# Substitutions in a minibinder against Mini-ribonuclease 3

The target was Mini-ribonuclease 3 from Bacillota. Its binding site was a mostly helical surface where aromatic and aliphatic side chains lay among charged ones.

Target sequence: MNTDCDNHSRVQGLAPITPLVKKPNEMPGLALAYMGDAVWEMFVRQHLLCKGEMQPNRLHKYATHYVKAKSQADVLHYLTESLSEEELAVVKRGRNAKSGSTPKNGDIIDYRYATGFESLLGYLYLHGRFDRLQELASRSIEWLESQDN

Starting 94-residue minibinder: MSPHERELERLIRKGERLAEEFRRKGPKEVEKAIEEFKAEMKDLRRRAKGDPSLTNKQKRDIINRARRATLNFKFEIENIEEEAERRRSGGGSQ

A model of the two together, with the target as the first chain:
Amino acid sequence: MNTDCDNHSRVQGLAPITPLVKKPNEMPGLALAYMGDAVWEMFVRQHLLCKGEMQPNRLHKYATHYVKAKSQADVLHYLTESLSEEELAVVKRGRNAKSGSTPKNGDIIDYRYATGFESLLGYLYLHGRFDRLQELASRSIEWLESQDN
Amino acid sequence: MSPHERELERLIRKGERLAEEFRRKGPKEVEKAIEEFKAEMKDLRRRAKGDPSLTNKQKRDIINRARRATLNFKFEIENIEEEAERRRSGGGSQ
């Protein structure tokens, strides 16, 4: 089923350059969300490129649909029943985190749950739960695309 | 507005009142109502999912709004309990 080579390669390819000084379960929600923002964007950009979109201005335009707060919040709510209590606790940490800024034209509830979504992805990434991370990211992208019909 | 959407709005308001009652009265006074609320939200999602008169978009919108309301309620109850726990644990706090 799994091989030592497969597990060995995944660990080497994703190890932090600088060792973590704090466990992900001890990190603030905004710190996790900081990482999760990059992680989500990576999956979105990879997805668009793999579908064949190569023009940078169109890549940026299409990516906005996935990365905007409303989309992230809606995806999180779709995923809710699939999340463990551990994962929901991480979402709550991001959702409850105090931000220095409030979106001027956005729904504050959407913004808070978008931060929760990013905190979850950042947590999974920093915790090394890459299979789970890819599962949730794939389902999230597929669900968002199903809303366009 | 569909019957499902009217029921969803009713349940959202019920959850908001229940969270406020939980804050004022504590968990014992509202425990049965909380379980009823959770069951009603789950039942609404099930009925919307199985209703052939709804478009797929309508089903998804109703179900996702119900999920949002249920999760928000869960987190608000937990926040209230955590705040109460902090006050008990930090009773001599300045």

The binder met the target mainly through helix 3, with R45 reaching over from helix 2. All structures and binding changes were computed, and none was confirmed by measurement.

## L8M/K74R

Binder L8, in helix 1, had no lasting target contact, while K74, in helix 3, formed a salt bridge with target E85. Carrying L8M/K74R, the binder was predicted to attach more firmly, and this variant became the working design.

M8 stayed off the interface, R74 kept the bridge, and binder E78 no longer sat close to the like-charged target E85. Relief of that repulsion may have helped, but neither substitution was tested alone.

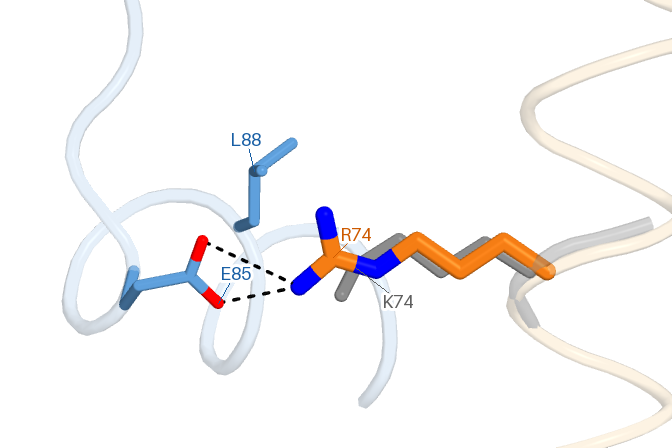
K74R near target E85 and L88, with the old side chain in gray, the new one in orange and target residues in blue. Dashes in these pictures mark polar contacts in a single prediction; the discussion ignores those that don't recur across predictions.

## K14R

Binder K14, in helix 1, made no persistent contact with the target. K14R left predicted binding about unchanged and was not kept. Arginine also found no partner, as might be expected of a swap that preserved charge away from the interface.

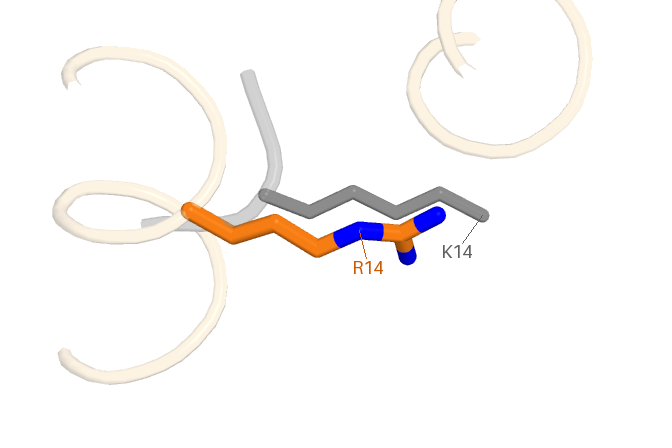
K14R, with no target residue near enough to draw.

## N72I

Binder N72, in helix 3, hydrogen-bonded to target R95 and Y113. With N72I, modelled binding improved, and the substitution was carried forward.

I72 gave up those bonds and rested against Y113. Binder L71 shifted from target T80 toward L76 and H77. Binder N64 traded its hydrogen bond to the target D74 backbone for one to Q147, which lost its bond to binder R60. A nonpolar side chain probably suited the Y113 ring better, although these rearrangements may have contributed.

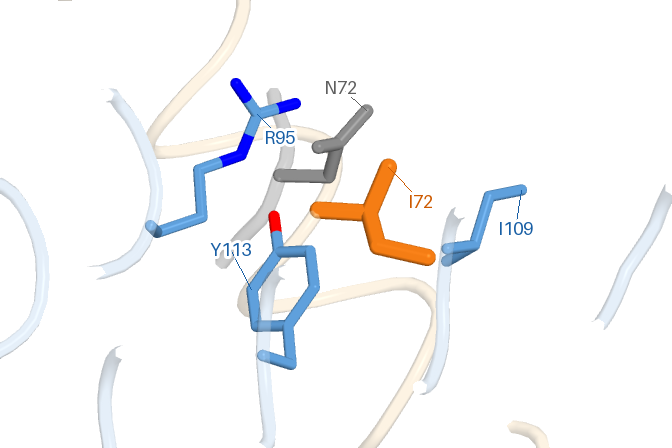
N72I with target R95, I109 and Y113.

## R74H

Binder R74 paired with target E85. Per the model, R74H probably lowered affinity sharply, so R74 stayed. The variant could not be placed reliably on the target. Histidine, shorter and mostly neutral, presumably could not sustain the salt bridge.

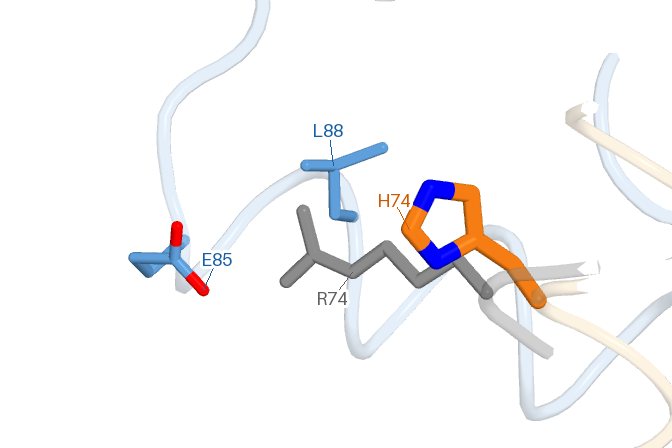
R74H laid onto the earlier design's pose, near target E85 and L88.

## N79D

In the working design, binder N79 of helix 3 hydrogen-bonded to target N96. With N79D swapped in, the design ended up a much stronger binder in the prediction, and D79 was retained.

The aspartate formed salt bridges with target K92 and R95. It added negative charge with almost no change in size, which likely complemented this basic patch.

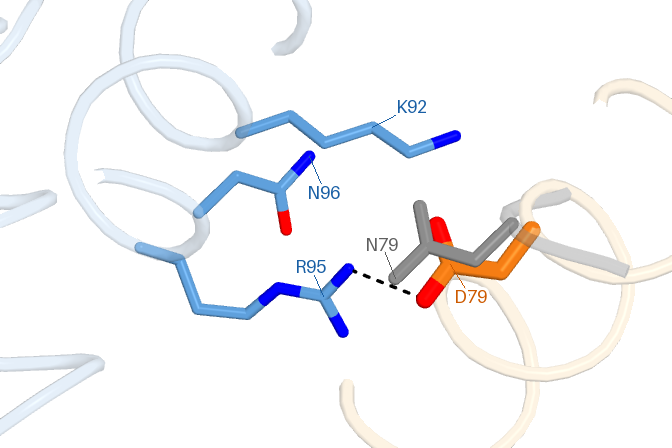
N79D with target K92, R95 and N96.

## R45S

Binder R45, in helix 2, formed a salt bridge with target E81. In the R45S variant, computed binding was weaker than in the working design, which kept R45. Serine held no steady contact, suggesting that the bridge mattered even though it came from outside the main binding helix.

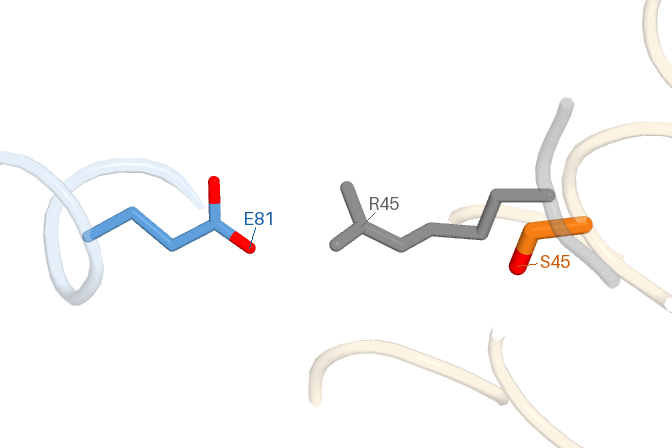
R45S with target E81.

## R67Q

Binder R67, in helix 3, lay against target H77 and Y78. Carrying R67Q, the binder was expected to attach far less firmly, and the substitution was dropped. Glutamine touched H77 but lost Y78. Arginine's length and flat guanidinium group probably covered these rings better.

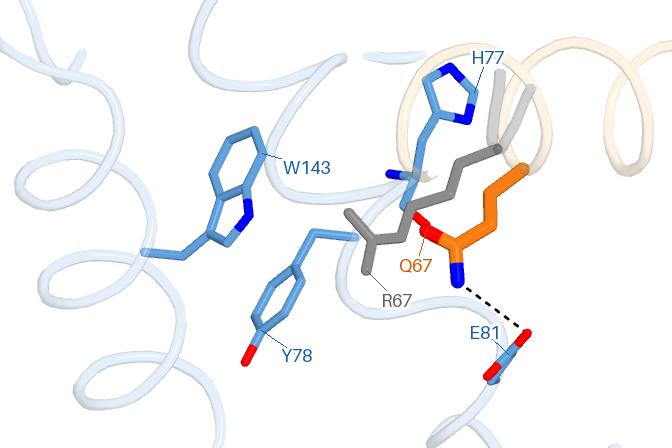
R67Q with target H77, Y78, E81 and W143.

## N64W

Binder N64, in helix 3, touched target W143 and hydrogen-bonded to Q147. N64W greatly weakened predicted binding and was set aside.

Tryptophan contacted target D74, H77, Y78 and W143 and hydrogen-bonded to the D74 backbone. However, the Q147 bond disappeared, binder R67 left target H77 and Y78, and binder R68 lost its bridge to target D107. The bulky ring seemed to gain its contacts at its neighbours' expense.

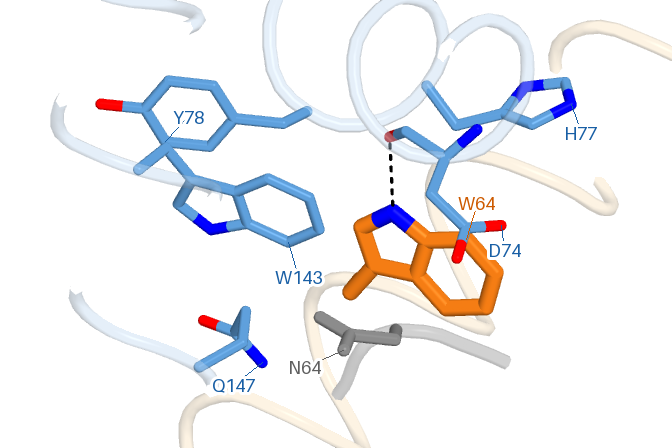
N64W with target D74, H77, Y78, W143 and Q147.

## R74F

Binder R74 offered its positive charge to target E85. With R74F, modelled binding suffered badly, and arginine remained. Phenylalanine made no lasting target contact. Together with the histidine result, this suggested that the position needed a long, positive side chain.

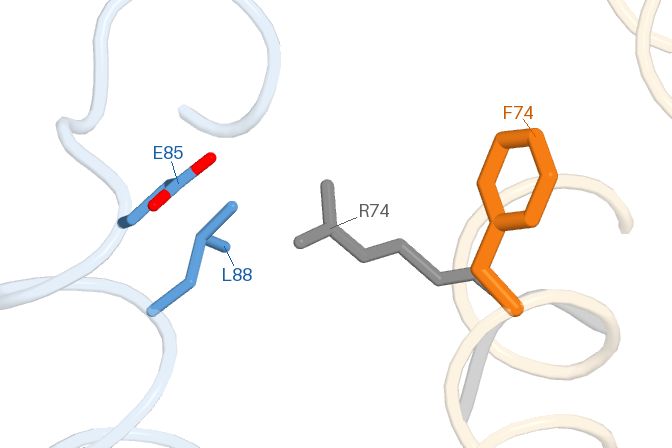
R74F with target E85 and L88.

## I72Y

Binder I72 by now nestled against target I109 and Y113. Per the model, I72Y probably cut affinity steeply, so I72 was kept.

No dependable bound structure emerged, leaving the cause uncertain. Tyrosine may have been too large for a space that accepted asparagine and favored isoleucine.

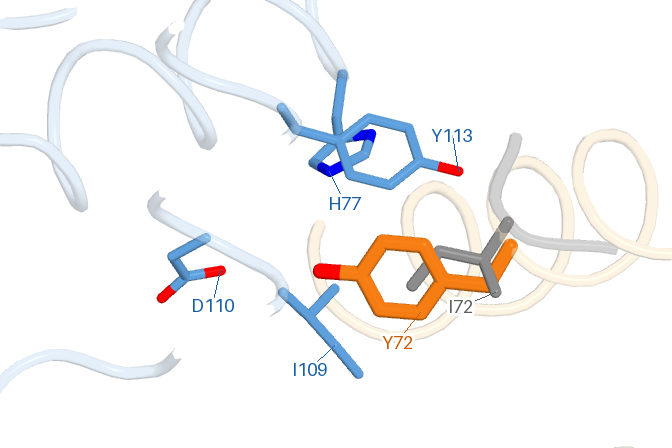
I72Y laid onto the earlier design's pose, with target H77, I109, D110 and Y113.

## R67M

Binder R67 covered target H77 and Y78. With R67M swapped in, the design ended up a weaker predicted binder and was not pursued.

Methionine touched target H77, T80 and E81 but, like glutamine, missed Y78. Its alternative packing may explain why the setback was smaller than with glutamine.

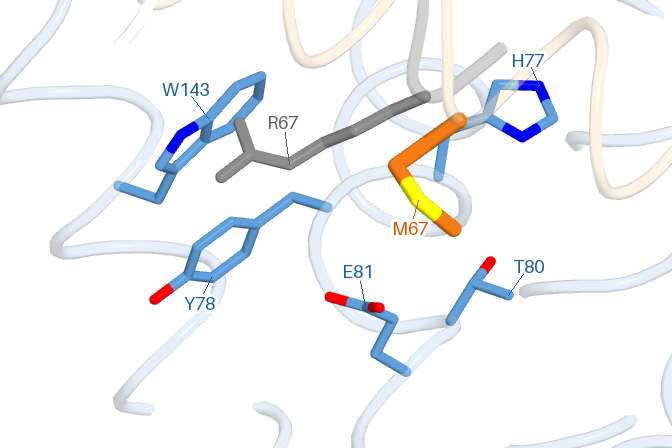
R67M with target H77, Y78, T80, E81 and W143.

## I77L

Binder I77 sat in helix 3 without a steady target contact. In the I77L variant, computed binding was weaker than in the working design, so isoleucine stayed.

Leucine did not engage the target either, while binder R60 gained a hydrogen bond to the target Q147 backbone. These contacts did not explain the decline.

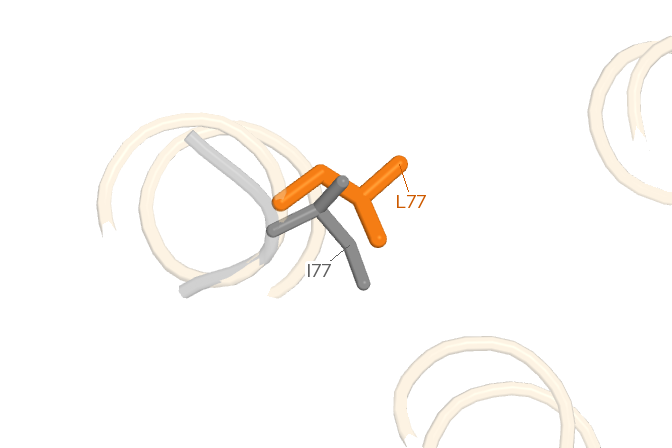
I77L, with no target residue close enough to show.

## R68L/F75Y

In helix 3, binder R68 touched target H77 and bridged to D107 and D110, while binder F75 lay against target V91, K92, R95 and Y113. Carrying R68L/F75Y, the binder was predicted to attach much less firmly, and neither substitution was kept.

Its placement on the target was uncertain. Leucine removed a charge facing the acidic residues, and tyrosine's hydroxyl may have crowded a snug site, but the effects could not be separated.

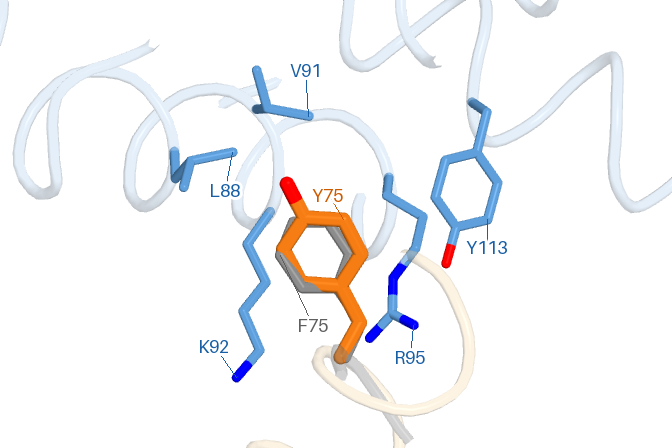
F75Y laid onto the earlier design's pose, with target L88, V91, K92, R95 and Y113.

## E78R

Binder E78, in helix 3, formed a salt bridge with target K92. E78R severely weakened modelled binding and was discarded. There was no trustworthy complex to inspect, but reversing the charge plausibly turned attraction to K92 into repulsion.

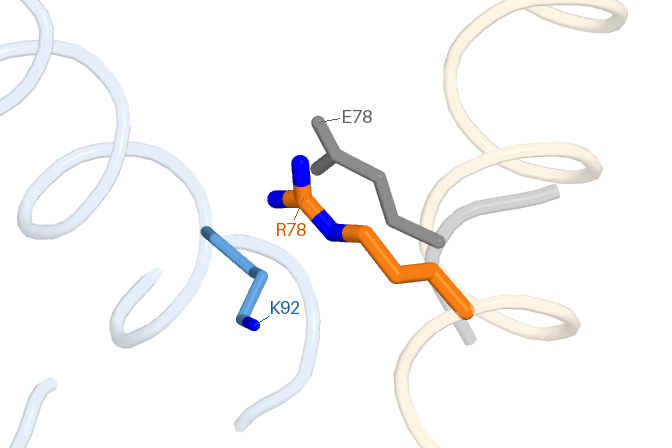
E78R with target K92.

## D79E

Binder D79 paired with target K92 and R95. With D79E, predicted binding suffered heavily, and aspartate was retained.

Glutamate kept the R95 bridge but lost K92. Its extra methylene probably displaced the carboxylate. Since neutral asparagine had also fared worse than aspartate, both charge and length appeared to matter.

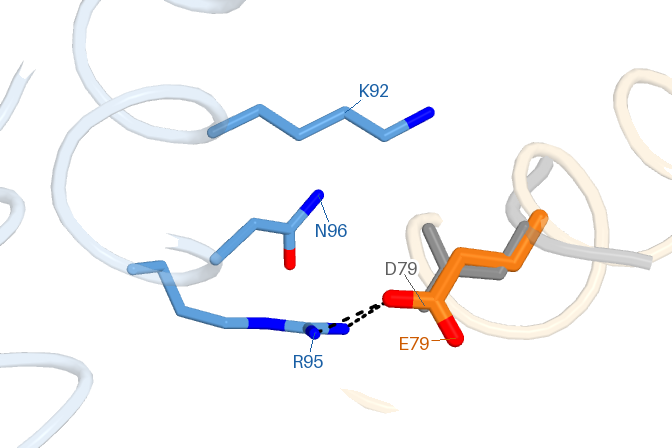
D79E with target K92, R95 and N96.

## The final design: L8M/N72I/K74R/N79D

The best design carried L8M/N72I/K74R/N79D. It was predicted to bind far better than the starting design, and its interface was modelled with confidence.

Final sequence: MSPHEREMERLIRKGERLAEEFRRKGPKEVEKAIEEFKAEMKDLRRRAKGDPSLTNKQKRDIINRARRATLIFRFEIEDIEEEAERRRSGGGSQ

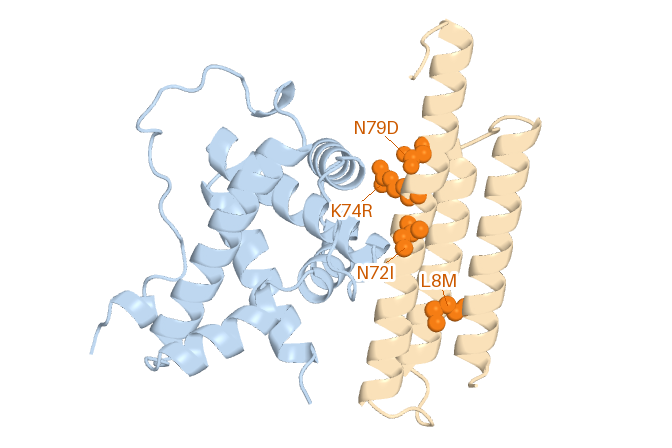
The final complex, with the target in pale blue, the binder in pale orange and the side chains of L8M/N72I/K74R/N79D as orange spheres.

## What the predictions favored

The predictions favored a nonpolar centre on binder helix 3, with L71, I72 and F75 gathered around target Y113 and a moderately sized aliphatic residue at position 72. Nearby, they preferred the binder's small, polar N64 beside target W143 and Q147, and its long R67 across target H77 and Y78.

Around this centre they favored complementary charges. Binder R45 and R74 met target E81 and E85, while binder E78 met target K92 and the short D79 reached both K92 and R95. Binder R68 bridged to target D107 and D110, and binder E82 to target K92, although their individual contributions, like those of L71 and F75, were not isolated.

The changes to avoid were large rings at binder positions 64 and 72, loss of positive charge at 45 or 74, shorter neutral residues at 67, charge reversal at 78, a longer acid at 79, and the R68L/F75Y pair. Even the conservative I77L, with no steady target contact, carried a predicted cost.